The target is Mitochondrial Rho GTPase 3 (MIRO3) from Arabidopsis thaliana: RKVVQCFVFGPKNAGKSALLNQFIGRSYDDDSNNNNGSTDEHYAVNMVKEPGVISDTDKTLVLKEVRIKDDGFMLSKEALAACDVAIFIYDSSDEYSWNRAVDMLAEVATIAKDSGYVFPCLMVAAKTDLDPFPVAIQESTRVTQDIGIDAPIPISSKLGDVSNLFRKILTAAEN

The starting binder is a nanobody, numbered sequentially along its chain: QLQLVESGGGLVQAGGSLRLSCTASGRTYLMGWFRQGPGKEREFVARISYSGGSTYYADSVKGRFTISRDNAKNTLYLQMNSLKSEDTAVYYCAASQSLYYSQHSDYDSWGKGTRVTVSS

Predicted starting complex, target first:
Amino acid sequence: RKVVQCFVFGPKNAGKSALLNQFIGRSYDDDSNNNNGSTDEHYAVNMVKEPGVISDTDKTLVLKEVRIKDDGFMLSKEALAACDVAIFIYDSSDEYSWNRAVDMLAEVATIAKDSGYVFPCLMVAAKTDLDPFPVAIQESTRVTQDIGIDAPIPISSKLGDVSNLFRKILTAAEN
Amino acid sequence: QLQLVESGGGLVQAGGSLRLSCTASGRTYLMGWFRQGPGKEREFVARISYSGGSTYYADSVKGRFTISRDNAKNTLYLQMNSLKSEDTAVYYCAASQSLYYSQHSDYDSWGKGTRVTVSS
């Protein structure tokens, strides 16, 4: 697989735009407000090198931020056909952010199952440089175990944590 | 086994208000209220997503009833305003412990119900 389509879910202010900007090397101050003018979607494209691979063009990763309307997604089952991996980002310091991410996961999983699509889902705990909300580790462990996915992948504003996420996305997509 | 216990039912005059509560013994995802009036089949009233961000109401109660939840207390609420005689029913709390809401049944756990009687 040469191009990996990763759909990025998560509530507002969880860090979706910051992740996309960091992926393409933009300054934090450029377009961090998530305003893309005339489109409902925001995406970033870059090459990701795997350990031990020399070619710069071996893997292209597309991060596509999924727009959220009032109480749900503007997401058709046809749109999910392009999804290779879904990630669900939440602010680890904010319990509401976590609760909304669980809602999004439940909705996407239902649509995927009803449509016959199979793709891995990953949870991403953003802002881990802040104190987590009370019971965050206990709650996230229980929910991810109940639904049969890996524990949330931590990321912070530090560069090393973000690079590890991109590699984990590529690894998940190969399965 | 998940336990759901309703409370807050009672006798109220038409035009009045009541607030129902339902406490769950553990974690739930989809939660909702159903009711069964005298001689009728159980009917849907309202449902709410895990975060409370998505709510749905039967047409007969829309604008009069408000569903909400408090996940820290494992508690579901139904605020019932502008009550009518046709709202007289036993109200049941329902919940799903599964993220796949539509697979077999939207709800896998049910409470025993709380009675609401609306007098004229």
């Amino acid at each position: 697989r040469k191009v990996v389509q990763c759909f990025v879910f998560g509530p507002k202010n969880a860090g979706k735009s910051a992740l996309l900007n960091q992926f393409i090397g933009r300054s934090y101050d450029d377009d961090s407000n998530n305003n893309n003018g005339s489109t409902d979607e925001h995406y970033a494209v870059n090459m990701v090198k795997e350990p031990g691979v020399i070619s710069d063009t071996d893997k292209t990763l597309v991060l596509k931020e999924v727009r959220i309307k009032d109480d749900g997604f503007m997401l058709s089952k046809e749109a999910l056909a392009a999804c290779d991996v879904a990630i669900f980002i939440y602010d680890s310091s904010d319990e509401y952010s976590w609760n909304r991410a669980v809602d999004m996961l439940a909705e996407v999983a239902t649509i995927a199952k009803d449509s016959g699509y199979v793709f891995p889902c990953l949870m991403v705990a953003a802002k881990t440089d802040l104190d987590p909300f009370p019971v965050a580790i206990q709650e996230s462990t229980r929910v991810t175990q109940d639904i049969g996915i890996d524990a949330p992948i931590p990321i912070s504003s530090k560069l090393g944590d973000v690079s590890n996420l991109f590699r984990k996305i590529l690894t998940a997509a190969e399965n | 086994q998940l336990q759901l216990v309703e409370s807050g039912g009672g006798l109220v005059q038409a035009g009045g208000s009541l607030r129902l509560s339902c406490t769950a013994s553990g974690r739930t995802y989809l939660m909702g209220w159903f009711r069964q009036g005298p001689g009728k089949e159980r009917e849907f009233v309202a449902r709410i997503s895990y975060s409370g961000g998505s709510t749905y109401y039967a047409d007969s109660v829309k604008g009069r009833f408000t569903i909400s939840r408090d996940n820290a207390k494992n508690t579901l609420y139904l605020q019932m305003n502008s009550l009518k005689s046709e709202d007289t029913a036993v109200y049941y709390c329902a919940a799903s412990q599964s993220l796949y809401y539509s697979q077999h049944s939207d709800y896998d756990s049910w409470g025993k119900g709380t009675r609401v009687t609306v007098s004229s």

All structures here are computed, and each effect comes from comparing predicted interfaces rather than from measurement.

Step 1 makes the substitutions T28I/L30A in the binder's first loop. The starting design has no reliable pose, so neither old residue has contacts to assign. The predicted effect on binding is strongly favorable, and the variant becomes the template, the best design so far and the basis for further changes. Neither I28 nor A30 touches the target consistently, so the contacts leave the gain unexplained.

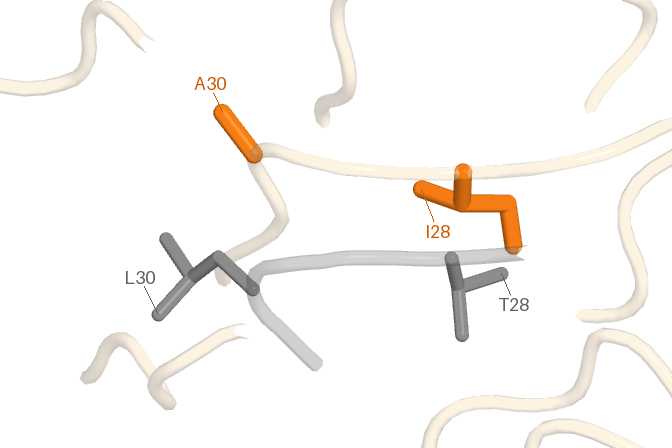
T28I/L30A, with old side chains in gray and new ones in orange; target residues, blue in close-ups, are too distant to appear. These views use one predicted model apiece and draw its polar contacts as dashes; a bond that most other predictions lack is treated as absent in the text.

Step 2 is Y50W/Y100L. In the second loop, Y50 rests against target V102 and hydrogen-bonds to target E139, with a backbone bond to D103. In the third, Y100 lies against target A109, T110 and K113. With these substitutions, the binder is expected to bind far less readily, and the template stays. No reliable pose remains. Tryptophan may fit poorly, or leucine may cover too little of the helix, but the two effects cannot be separated.

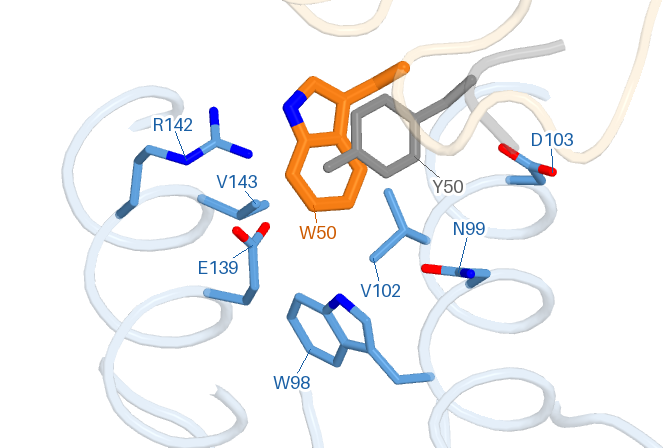
Y50W among target residues including V102, D103 and E139.

Step 3 is R27D/Y100T. R27 forms salt bridges with target E139 and D146 while lying against the like-charged R142; Y100 covers target A109, T110 and K113. The predicted outcome is a loss of affinity, so the template is unchanged. D27 pairs with target R142, and T100 keeps the tyrosine's neighbors. Giving up the acidic partners or the broad ring may outweigh both that pairing and new hydrogen bonds from binder Y29 and Y101.

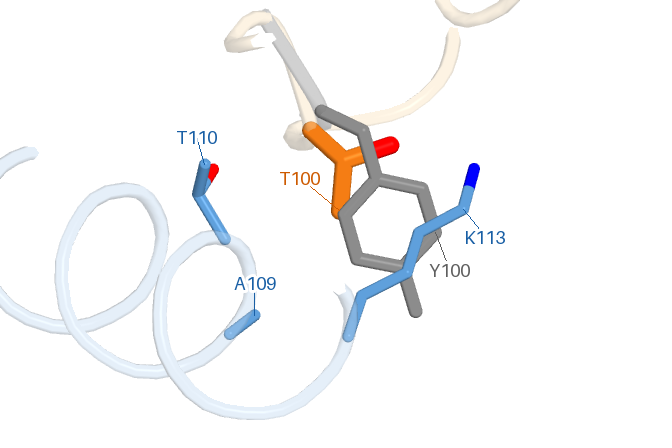
Y100T beside target A109, T110 and K113.

Step 4 is I28T/Y101W. I28 has no lasting contact, while Y101 sits against target A106, E107 and T110. Applied to this binder, the pair is predicted to be slightly beneficial for binding, and it enters the template. W101 touches target T110 and hydrogen-bonds to it, while binder L99 gains contact with target A109 and a backbone bond to T110. The third loop may sit a little better, and the pose evidently does not require I28.

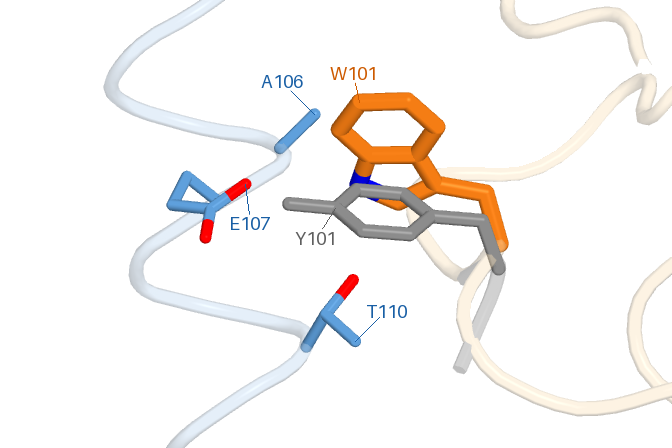
Y101W beside target A106, E107 and T110.

Step 5 is S49Y/Y50F/Q103R. S49 hydrogen-bonds to target D103, Y50 contacts target V102, D103 and E139, and binder Q103 hydrogen-bonds to target D114. Compared with the template, the computed binding outcome is a large loss, and the set is dropped. The binder can no longer be placed with confidence. A tyrosine may be too bulky for the serine's place beside target D103, although no substitution is tested alone.

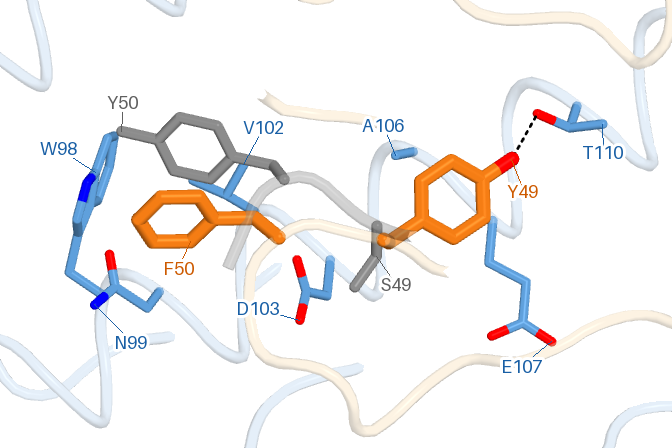
S49Y/Y50F with target residues including V102, D103, A106 and E107.

Step 6 is R27Y/Q97R/W101Y. R27 pairs with target E139 and lies against R142, Q97 grazes target D146, and W101 bonds to target T110. The modelled effect on binding is slightly favorable, and all three carry forward. Y27 rests on target R142, R97 finds no steady partner, and Y101 again covers target A106, E107 and T110. Relief of the repulsion between arginines may offset the lost salt bridge, but the source of this small gain is uncertain.

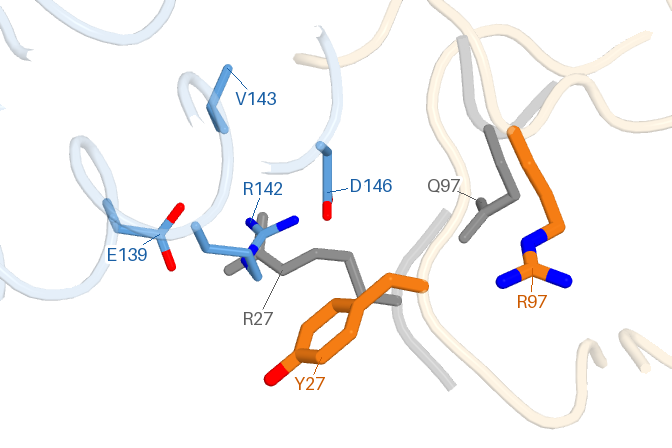
R27Y/Q97R near target E139, R142, V143 and D146.

Step 7 is S49H/S51R/Y101L/Q103N. Both serines hydrogen-bond to target D103, and S51 also touches target N99. Y101 covers target A106, E107 and T110, while Q103 brushes target D114. The binder is now predicted to bind much less readily, so the template stands. R51 reaches target E95, N99 and E139, but H49 hardly meets target D103, and binder Y50 loses its backbone bond there. L101 and N103 make no stable contact. The new salt bridges probably cannot repay the contacts lost around target D103 and T110.

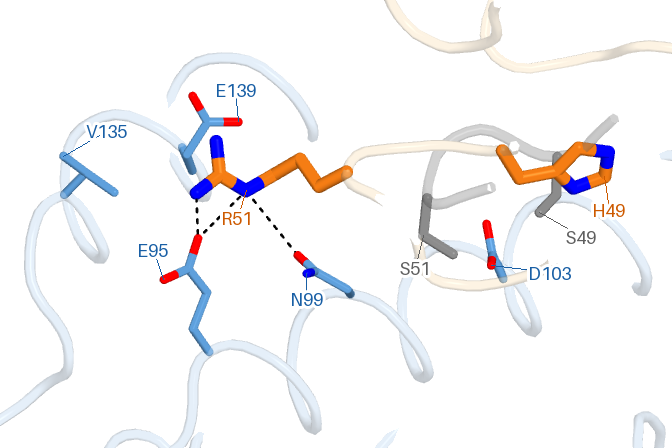
S49H/S51R with target residues including E95, N99, D103 and E139.

Step 8 is Y27R/S51H/R97Q/H104P. Y27 leans on target R142 and S51 contacts target N99 and D103, while R97 and H104 have no regular partners. The prediction is a gain of affinity, making this the template. R27 recovers its salt bridge to target E139, and H51 hydrogen-bonds to target N99 while keeping the backbone bond to D103. Q97 skims target D146 and I147; P104 has no steady contact. Binder G52 and G53 add backbone bonds to target D103, so a better-seated second loop plausibly contributes.

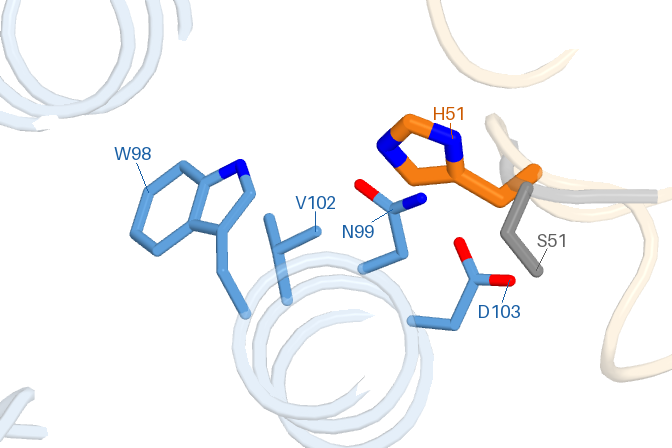
S51H beside target W98, N99, V102 and D103.

Step 9 is Y50F/H51Y/L99F. Y50 has a backbone bond to target D103, H51 engages target N99 and D103, and L99 lies against target L105, A106 and A109. Together, the substitutions are predicted to be about neutral for binding and are not kept. F50 retains the backbone bond, Y51 adds hydrogen bonds to target W98 and E139, and F99 touches target V102, L105, A106 and I147. Binder Y29, however, loses contact with target V143 and I147, which may cancel any benefit.

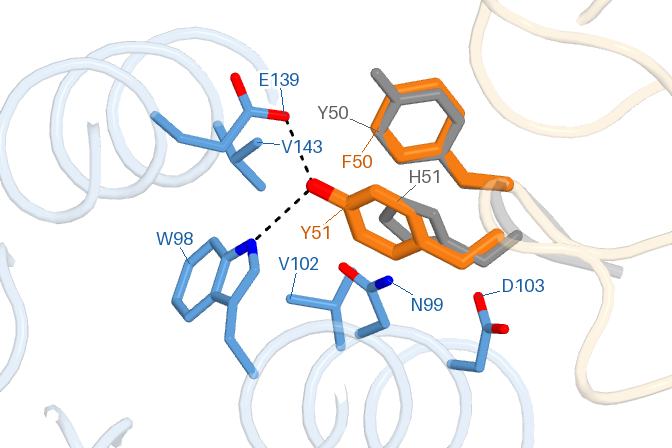
Y50F/H51Y with target residues including W98, D103 and E139.

Step 10 is H51R/G53D. H51 hydrogen-bonds to target N99, and both old residues make backbone bonds to target D103. Against the template, the modelled binding outcome is a large loss, and the pair is discarded. There is no dependable pose to inspect. One possibility is that aspartate brings a repelling charge near target D103 while disturbing a turn that suits glycine, though this step does not isolate it.

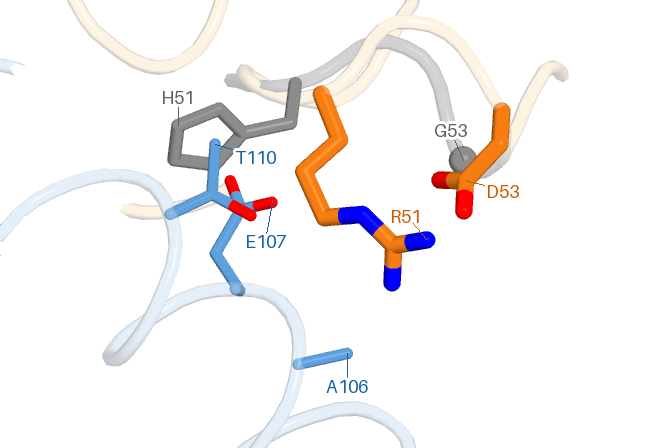
H51R/G53D, with the old binder laid onto the new pose, near target A106, E107 and T110.

Step 11 is A30M/H51Y/A95R. Neither alanine contacts the target consistently, while H51 sits against target N99 and D103. The computed effect on binding is favorable, and the variant becomes the template. M30 reaches target A106. Y51 hydrogen-bonds to target W98 and E139 and spreads over W98, N99, V102 and D103. R95 has no stable partner, but binder Q97 gains a bond to the backbone of target D146. Added nonpolar contact and hydrogen bonding probably help, with no single substitution owed the credit.

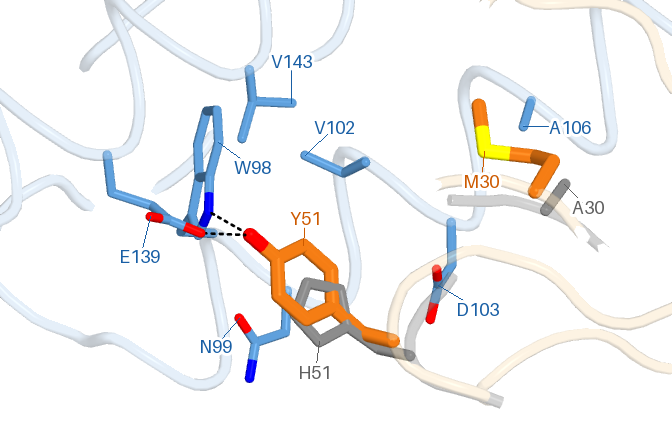
A30M/H51Y with target residues including W98, V102, A106 and E139.

Step 12 is G26E, at a first-loop position with no persistent target contact. The binder is expected to bind about as before, and the template keeps glycine. E26 finds no steady partner either, which probably explains why its added size and charge matter little.

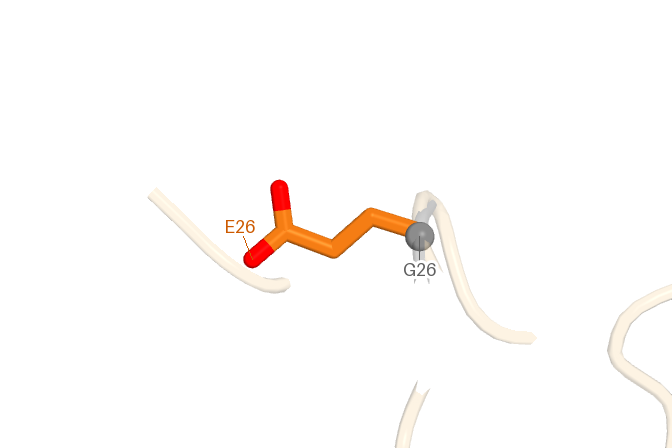
G26E, with no target residue close enough to be drawn.

Step 13 is Y29K/Y51N. Y29 lies across target V143, D146 and I147 and hydrogen-bonds to D146, while Y51 links the target's W98 region to E139. The predicted result is a large loss of affinity, and the template is retained. No trustworthy pose emerges. Lysine and asparagine probably cannot replace the packing of two aromatic rings, though the share of each is unknown.

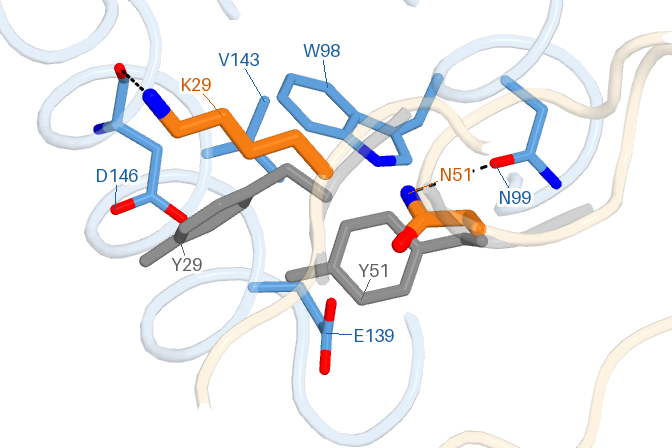
Y29K/Y51N, with the old binder laid onto the new pose, near target W98, N99, E139, V143 and D146.

Step 14 is Y51R alone, replacing the ring that bonds to target W98 and E139. It is predicted to be roughly neutral for binding, so the template keeps tyrosine. R51 hydrogen-bonds to target N99, lies along N99, V102 and D103, and preserves the backbone bond to D103. Binder Y50 picks up target E139 and V143, which may compensate. This tolerance suggests that arginine here is not by itself the cause of the losses in steps 7 and 10, although those templates differ.

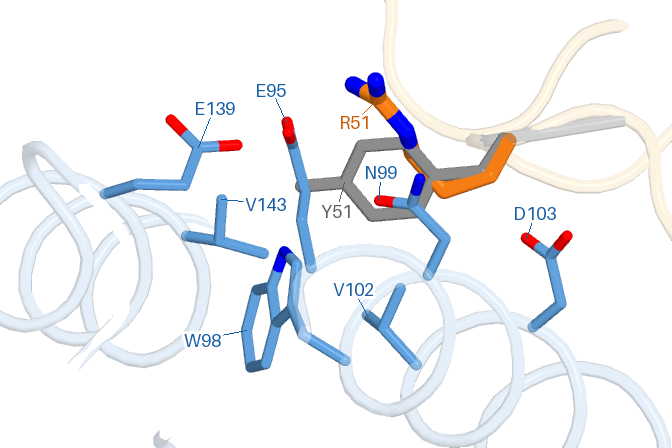
Y51R with target residues including W98, N99, D103 and E139.

The best design overall comes from step 11 and carries L30M/S51Y/A95R/H104P relative to the start. Its interface is confidently modelled, and its predicted binding is far better than that of the starting design.

Its sequence is: QLQLVESGGGLVQAGGSLRLSCTASGRTYMMGWFRQGPGKEREFVARISYYGGSTYYADSVKGRFTISRDNAKNTLYLQMNSLKSEDTAVYYCARSQSLYYSQPSDYDSWGKGTRVTVSS

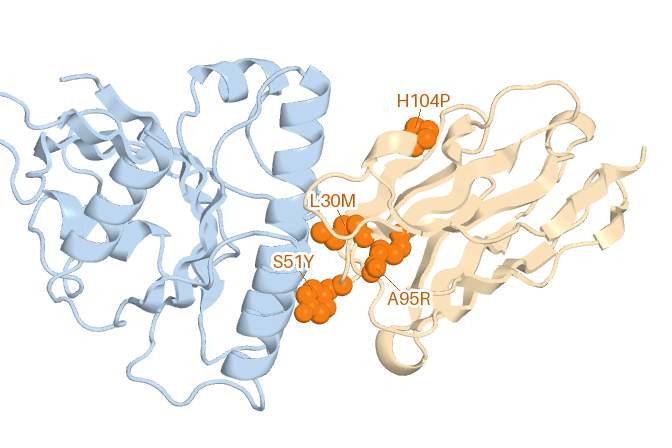
The final complex, with the target in pale blue, the binder in pale orange and side chains that differ from the start as orange spheres.

The predictions favor a binder that surrounds target D103 with hydrogen bonds and covers the neighboring helical surface with aromatic and nonpolar side chains. In the binder's second loop, that means a small polar S49, backbone bonds from positions 50 to 53, and tyrosine or arginine at 51. Position 50 accepts tyrosine and, in one combination, phenylalanine.

Elsewhere, the favored design has an aromatic Y29 on target V143 and I147, M30 on target A106, and a hydrophobic L99 against target L105, A109 and I147. The rings of binder Y100 and Y101 cover the target helix from A106 to K113. Binder R27 and D106 form salt bridges with target E139 and K113, respectively.

The predictions argue against bulky residues at binder position 49, tryptophan at 50, acids at 27 or 53, and removing the rings at 29 or 100. Each of these cautions is an inference from substitutions made in combination.